Mutational analysis of a nanobody designed against a DUF2089 family protein

The target was a DUF2089 family protein from Flavobacterium, possibly a single domain of it.

Target sequence: MKTNLSFDLINGTFHPAEAKNILFTLIKDKINFHELEMFSAYERYGIELPHSKKRVAELKNELLKIEETIKEFEKANADIQIIGSIEMKAVEKKQKHEVF

Starting nanobody (VHH), numbered sequentially: EVQLVESGGGLVQPGGSLRLSCAASRFNIEDYYLYWVRQAPGKGLEWVSEIDPDTGETKYPDSVKGRFTISRDNAKNTLYLQMNSLRPEDTAVYYCAAANDDPDYDYHPVRIYRGQGTLVTVSS

Predicted complex (target, then binder):
Amino acid sequence: MKTNLSFDLINGTFHPAEAKNILFTLIKDKINFHELEMFSAYERYGIELPHSKKRVAELKNELLKIEETIKEFEKANADIQIIGSIEMKAVEKKQKHEVF
Amino acid sequence: EVQLVESGGGLVQPGGSLRLSCAASRFNIEDYYLYWVRQAPGKGLEWVSEIDPDTGETKYPDSVKGRFTISRDNAKNTLYLQMNSLRPEDTAVYYCAAANDDPDYDYHPVRIYRGQGTLVTVSS
């Protein structure tokens, strides 16, 4: 039996300040996760994580874009509809070479 | 459990060469960023090389560029560091490290392996 799950993470209409708080909380949590991984890697092992660094930069740029968009809607005296859904599905495990 | 084992350290005179090996077990190095880092006595960890797993691009700090060469053999699951023109300031414990830093995954914990180190002493 195939079992997939889809559900709404966010579905509603929000005042500009509410929309900012919701979206910034979500994106900043991602940033915090990756920054903590990067900090731990540097402190414990002396290494940088190049893809994590790039991802943090991308997420920070998304925050800037979100803030600009919310300001435009606020100037238009508009509220903000946010719809975000999650899909969960099983995938095959990737095969890894293992040395005994 | 030991998953990275360095070897090849020892005593060498200034201007000499040494080749370090790092054998990996229980994971494939092919998918990992690979690193050499070192710790001189009384100092912090210093990055000395890395390989990008996808592009094969190598990077070095100025302190070792042109003298050190990182390489890998995916079939043998082994990482190498060729050190030429060694100087007394290269004296350190050398560690290899591997990280599965994957750009396609938010919230993916980075798994980092590091060996126990091998001592390189550069002295007359």
């Amino acid at each position: 039996m195939k079992t997939n799950l889809s559900f709404d993470l966010i579905n509603g209409t929000f005042h500009p300040a509410e929309a900012k708080n919701i979206l910034f909380t979500l994106i900043k949590d991602k940033i915090n996760f990756h920054e903590l991984e990067m900090f731990s890697a540097y402190e414990r092992y002396g290494i940088e994580l190049p893809h994590s660094k790039k991802r943090v930069a991308e997420l920070k740029n998304e925050l800037l874009k979100i803030e600009e968009t919310i300001k435009e809607f606020e100037k238009a005296n508009a509220d903000i509809q946010i719809i975000g859904s999650i899909e969960m599905k099983a995938v095959e495990k990737k095969q890894k070479h293992e040395v005994f | 459990e030991v998953q990275l084992v360095e070897s090849g350290g020892g005593l060498v005179q200034p201007g000499g060469s040494l080749r370090l090996s790092c054998a990996a077990s229980r994971f494939n190095i092919e998918d990992y960023y690979l690193y050499w880092v070192r710790q001189a006595p009384g100092k912090g960890l210093e990055w000395v090389s890395e390989i990008d797993p996808d592009t094969g691009e190598t990077k070095y700090p100025d302190s070792v560029k042109g003298r050190f060469t990182i390489s890998r053999d995916n079939a043998k699951n082994t990482l190498y560091l060729q050190m030429n023109s060694l100087r007394p300031e290269d004296t350190a414990v050398y560690y290899c490290a591997a990280a599965n830093d994957d750009p396609d995954y938010d919230y993916h914990p980075v798994r980092i392996y590091r060996g126990q180190g091998t001592l390189v002493t550069v002295s007359s």

All structures and outcomes here were model predictions, and experiments might show otherwise.

Trial 1 mutated the binder from F to A at position 27 and Y to F at position 35, and the target was predicted to find it a looser partner. F35 still lay against target I47 but lacked the hydroxyl that had hydrogen bonded to the target's E48 backbone. Position 27 only grazed target H97 with either side chain. Other binder contacts with target Y45, G46 and I47 also disappeared, which may have contributed. The starting sequence remained the working design.

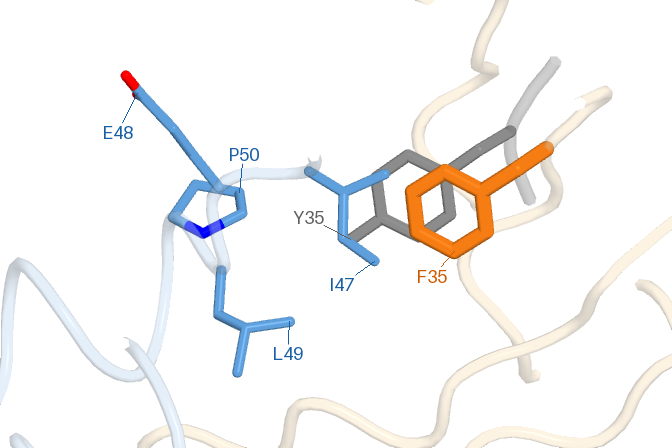
Y to F at binder position 35 near target I47 and E48, with the old side chain gray, the new one orange and target residues blue. Dashes in these pictures mark polar contacts in a single prediction; the text counts only contacts that most of the models share.

In trial 2, the variant with D to N at position 101 and P to V at position 109 was predicted to engage the target about as strongly as the working design, and was not kept. N101 preserved hydrogen bonds to target S52 and the H51 backbone, suggesting that an amide could partly substitute for the carboxylate. V109 only brushed target F33, where proline had packed.

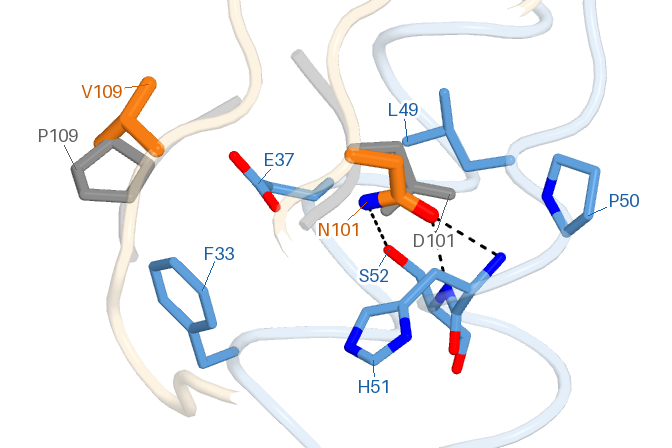
D to N at position 101 and P to V at position 109, with target F33, E37, H51 and S52.

Trial 3 introduced A to V at position 97 and I to T at position 112, leaving the modelled interaction essentially undisturbed and the working design unchanged. Binder I112 had touched target A41, Y45 and I47, whereas the smaller threonine reached only Y45. V97 gained packing against target I47, possibly compensating.

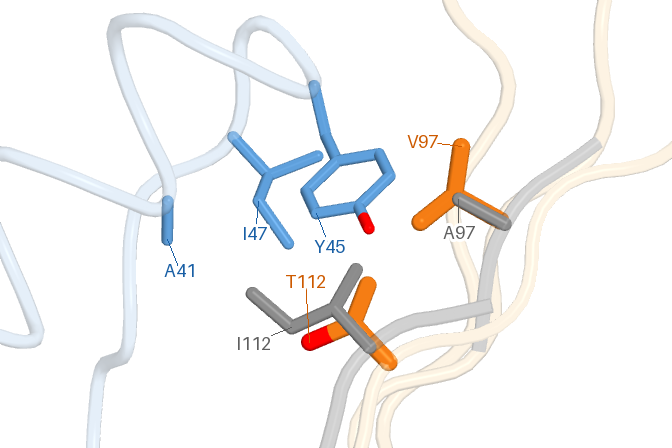
A to V at position 97 and I to T at position 112, with target A41, Y45 and I47.

With R to H at position 26 and I to T at position 112, trial 4 gave the target a partner of similar predicted affinity, which was not adopted. T112 again gave up target A41 and I47, but this time hydrogen bonded to Y45, perhaps offsetting the loss. Position 26 only skimmed the target's C-terminal tail before and after.

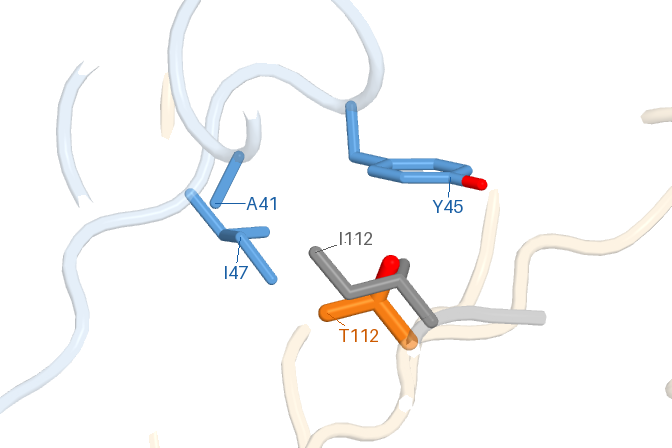
I to T at position 112, with target A41, Y45 and I47.

The trial 5 variant, R to Y at position 26 and N to Q at position 28, roughly matched the working design in computed binding and did not replace it. Binder N28 had rested on target H97, and neither new residue held a stable contact. That attachment to the tail apparently contributed little in this design.

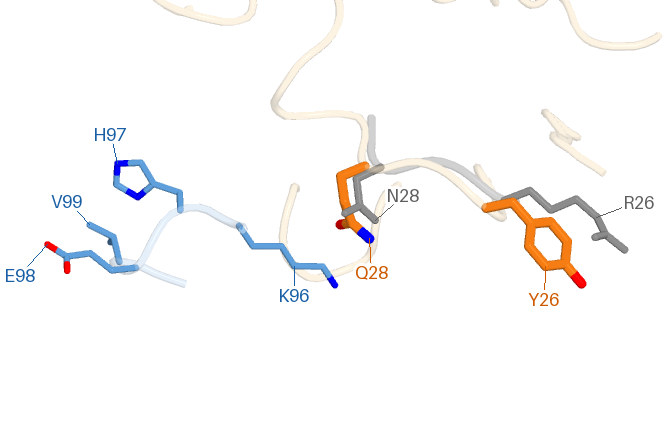
R to Y at position 26 and N to Q at position 28, with target K96 through V99.

In trial 6, D to E at position 31 and Y to K at position 107 undermined the predicted interaction and were discarded. Binder Y107 had hydrogen bonded to target D29 and lain against K30 and F33, while lysine found no lasting partner. Position 31 had no stable contact in either form, so losing the aromatic side chain was the likelier cause.

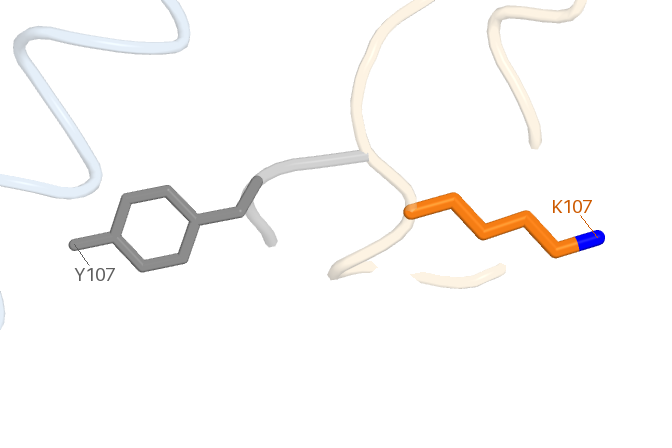
Y to K at position 107, with the old binder overlaid on the new pose and no target residue close enough to draw.

Engineering in Y to I at position 35 and I to F at position 112 made the trial 7 binder a looser predicted partner, and it was set aside. I35 could not hydrogen bond to the target's E48 backbone, and F112 kept target A41 and Y45 but lost I47. Binder Y33 also parted from target H51, suggesting that the reshaped surface fitted less well.

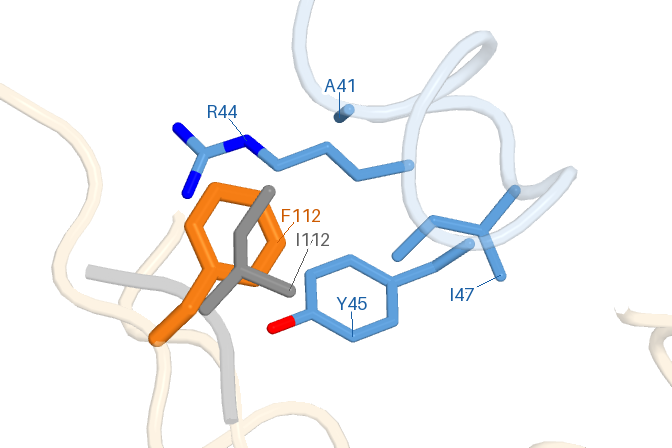
I to F at position 112, with target A41, R44, Y45 and I47.

In trial 8, the variant with P to S at position 103 and D to E at position 106 was predicted to engage the target more strongly than the working design. Both sites lost contacts: S103 left target H51, and E106 kept the salt bridge to target K30 but not to R55. Between them, however, binder D104 gained a salt bridge to target K94, and binder Y105 hydrogen bonded to that lysine's backbone. Removing the proline may have let CDR3 rearrange, although neither mutation was tested alone. This became the working design.

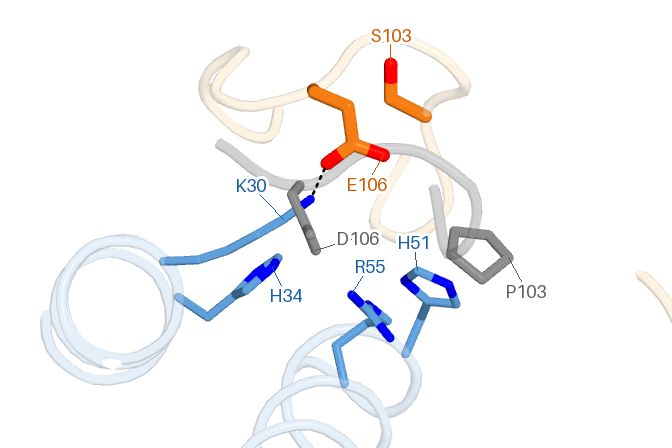
P to S at position 103 and D to E at position 106, with target K30, H34, H51 and R55.

Trial 9 combined F to R at position 27 with Y to H at position 35, which weakened the modelled interaction, and neither was retained. R27 formed a salt bridge with target E98, while H35 stayed on target I47 without the hydrogen bond to E48. The more polar histidine may have suited this nonpolar patch poorly.

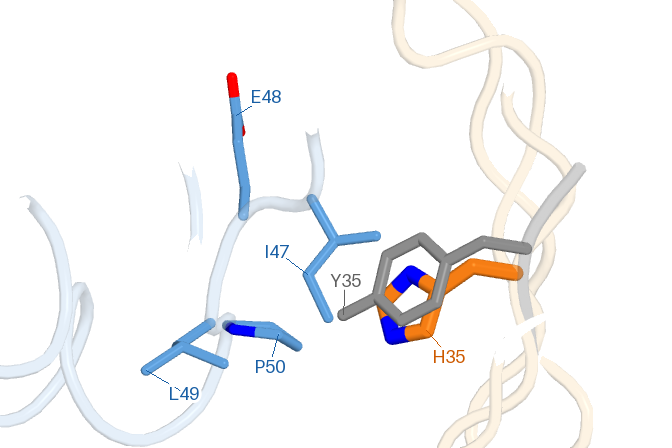
Y to H at position 35, with target I47 through P50.

Given Y to F at position 35 and D to Y at position 102, the trial 10 binder was expected to be a looser partner and was dropped. F35 exchanged the hydrogen bond to target E48 for packing against P50. Y102 lay against target K96 and bonded to H51 through its backbone, whereas aspartate had packed against H51. Removing a negative charge near the target's lysines may have been unfavorable.

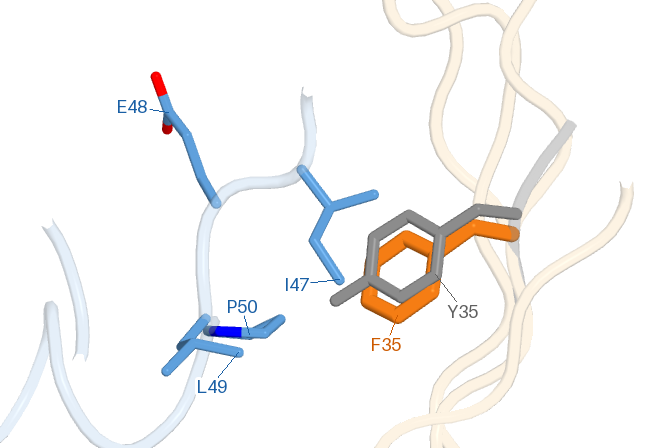
Y to F at position 35, with target I47, E48 and P50.

The trial 11 variant, Y to F at position 35 and I to V at position 112, engaged the target more strongly in the prediction and became the working design. F35 again contacted target I47 and P50, and V112 kept target Y45 and I47 while releasing A41. Further away, binder V2 met target V99, and the backbones of binder R26 and D31 hydrogen bonded to target F100 and H97, respectively. Since F35 had also appeared in two poorer variants, the benefit probably depended on the valine or the combination.

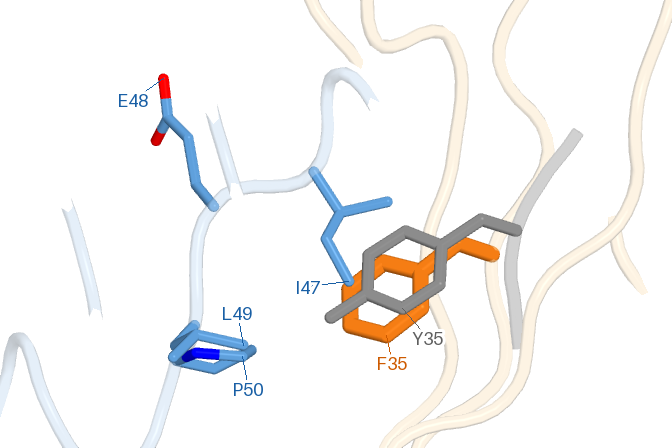
Y to F at position 35, beside target I47, E48, L49 and P50.

In trial 12, D to T at position 101 and Y to I at position 105 severely undermined the computed interaction and were rejected. Binder D101 had hydrogen bonded to target H51 and S52, and binder Y105 had held target K94. Neither replacement maintained a contact. Unlike the asparagine tried earlier, the branched threonine may have lacked the geometry for the bonds at position 101.

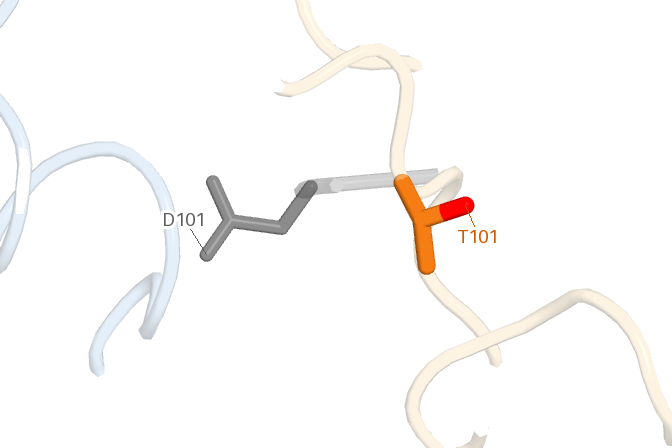
D to T at position 101, with the old binder overlaid on the new pose and no target residue near enough to show.

When trial 13 introduced F to D at position 27 and D to Q at position 54, the target was predicted to find the binder a looser partner, so the working design stood. Q54 lost the salt bridge to target K96, a plausible cost of removing the charge. Position 27 remained marginal to the interface, but its neighbors R26 and N28 lost contacts with target F100.

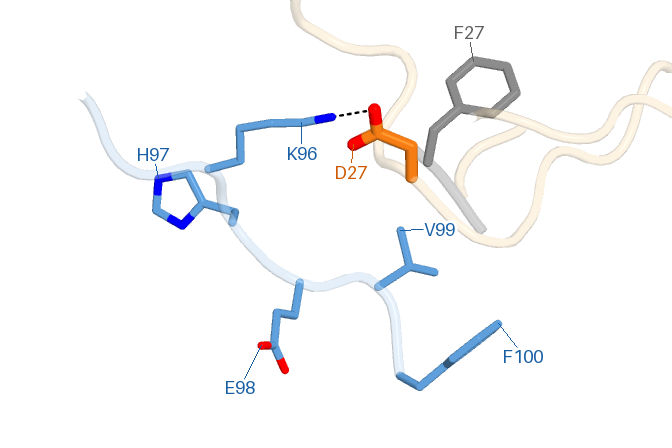
F to D at position 27, with target K96 through F100.

In trial 14, the variant with D to Y at position 101 and Y to H at position 107 was predicted to bind far less strongly than the working design and was discarded. Y101 touched target H51 but made none of the aspartate's hydrogen bonds. H107 retained target D29 and F33 while losing K30. The heavier loss at position 101 suggested, without isolating it, that this site mattered more.

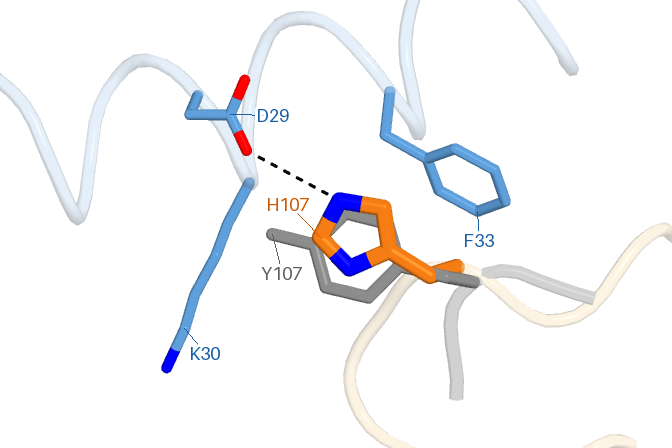
Y to H at position 107, with target D29, K30 and F33.

Trial 15 paired Y to V at position 33 with S to F at position 103, greatly weakening the modelled interaction, and neither was kept. V33 still touched target P50. F103 pressed against target H51 and R55, whereas serine had only grazed H97. The binder shifted its pose and lost contacts with target V99 and F100, perhaps to accommodate the altered side-chain sizes.

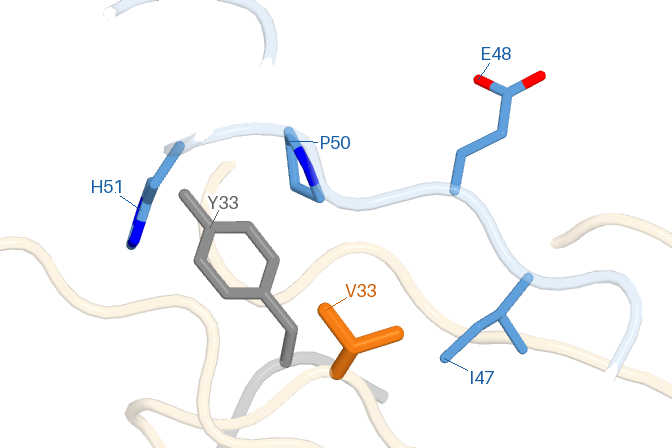
Y to V at position 33, with target I47, P50 and H51.

With Y to W at position 33 and F to Y at position 35, the trial 16 binder was a looser predicted partner and was not carried forward. Y35 recovered the hydrogen bond to target E48 but left P50, which W33 continued to touch. Binder V2 and D31 lost contacts with the target's tail, which may have outweighed the restored bond.

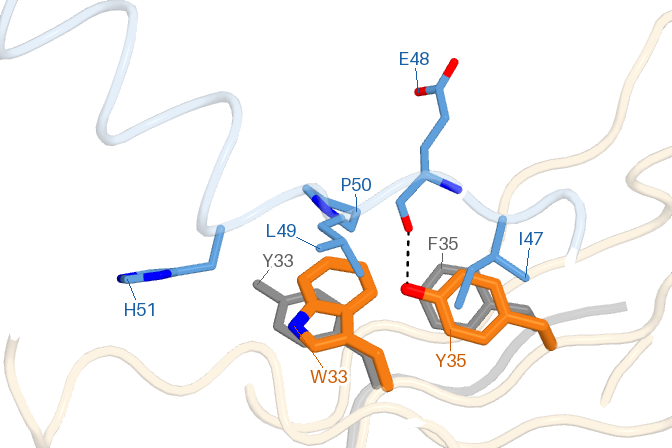
Y to W at position 33 and F to Y at position 35, with target I47 through H51.

The trial 17 variant, Y to F at position 32 and D to Y at position 104, showed weaker computed binding than the working design, which was retained. Lacking the hydroxyl, F32 lost the hydrogen bond and packing with target H97. Y104 stayed against target K94 but could not form the salt bridge. Either polar loss could have explained the result.

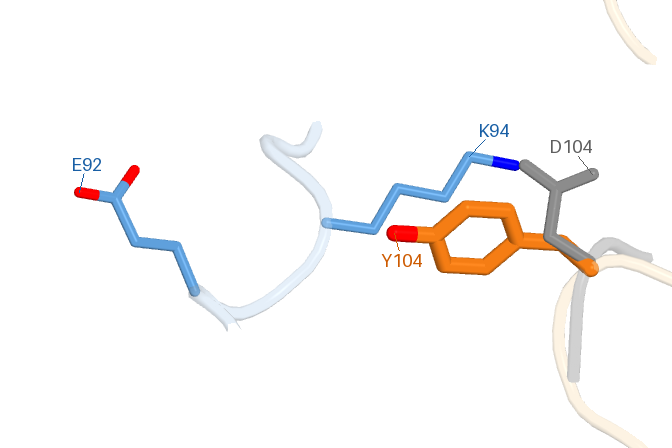
D to Y at position 104, with target E92 and K94.

In trial 18, R to W at position 26 and N to Y at position 100 sharply undermined the predicted interaction and were rejected. The backbone hydrogen bond from position 26 moved from target F100 to V99, while binder Y100 touched target H97 as asparagine had. Binder V2, N28 and D31 lost tail contacts, suggesting that the larger rings displaced this segment.

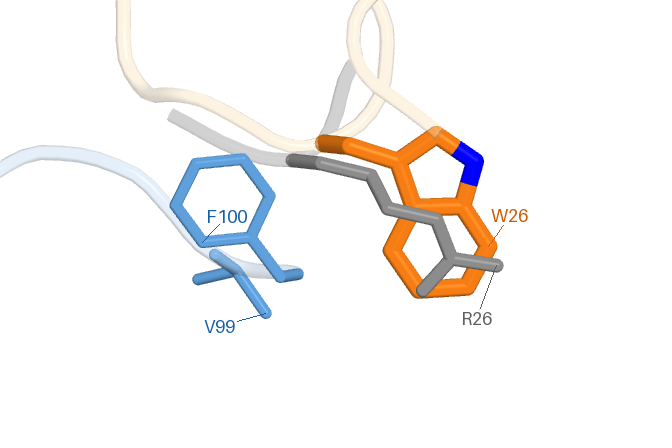
R to W at position 26, with target V99 and F100.

The best design overall came from trial 11. It carried Y to F at position 35, P to S at position 103, D to E at position 106 and I to V at position 112. Its predicted binding was far better than that of the starting design, and its interface was modelled with moderate confidence.

Final sequence: EVQLVESGGGLVQPGGSLRLSCAASRFNIEDYYLFWVRQAPGKGLEWVSEIDPDTGETKYPDSVKGRFTISRDNAKNTLYLQMNSLRPEDTAVYYCAAANDDSDYEYHPVRVYRGQGTLVTVSS

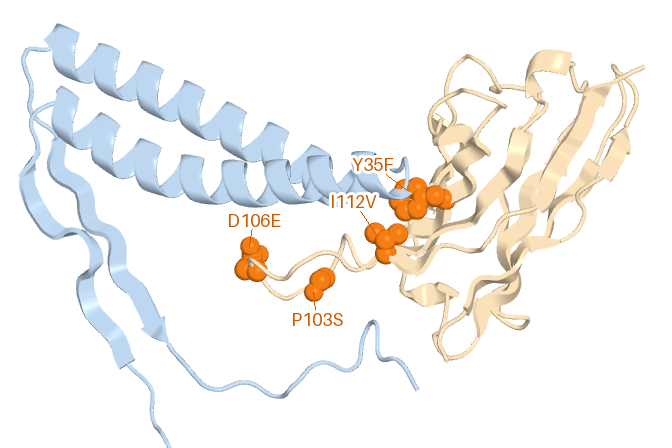
The final complex, with the target pale blue, the binder pale orange and the side chains that differ from the start as orange spheres.

Because mutations came in pairs, preferences at individual positions remained inferences. At target H51 and S52, the predictions favored a compact hydrogen-bonding side chain at binder position 101, either aspartate or asparagine. Along the target helix bearing D29, K30 and F33, they favored tyrosine at binder position 107 beside an acidic residue at 106. The target patch of Y45, I47 and P50 was best matched by binder F35 together with the small, nonpolar V112, with Y33 retained. The target's tail was best served by aspartates at binder positions 54, 102 and 104 facing K94 and K96, tyrosines at 32 and 105 bonding to its backbone, and backbone bonds from binder R26 and D31, with a small serine at 103 in the adjoining loop.

The predictions disfavored variants that removed those acidic groups, placed threonine or tyrosine at 101, replaced Y107, or introduced bulkier rings at 33, 100, 103 or 112. They favored holding the helix, the nonpolar patch and the tail together, and a new local contact often failed to compensate for losses elsewhere.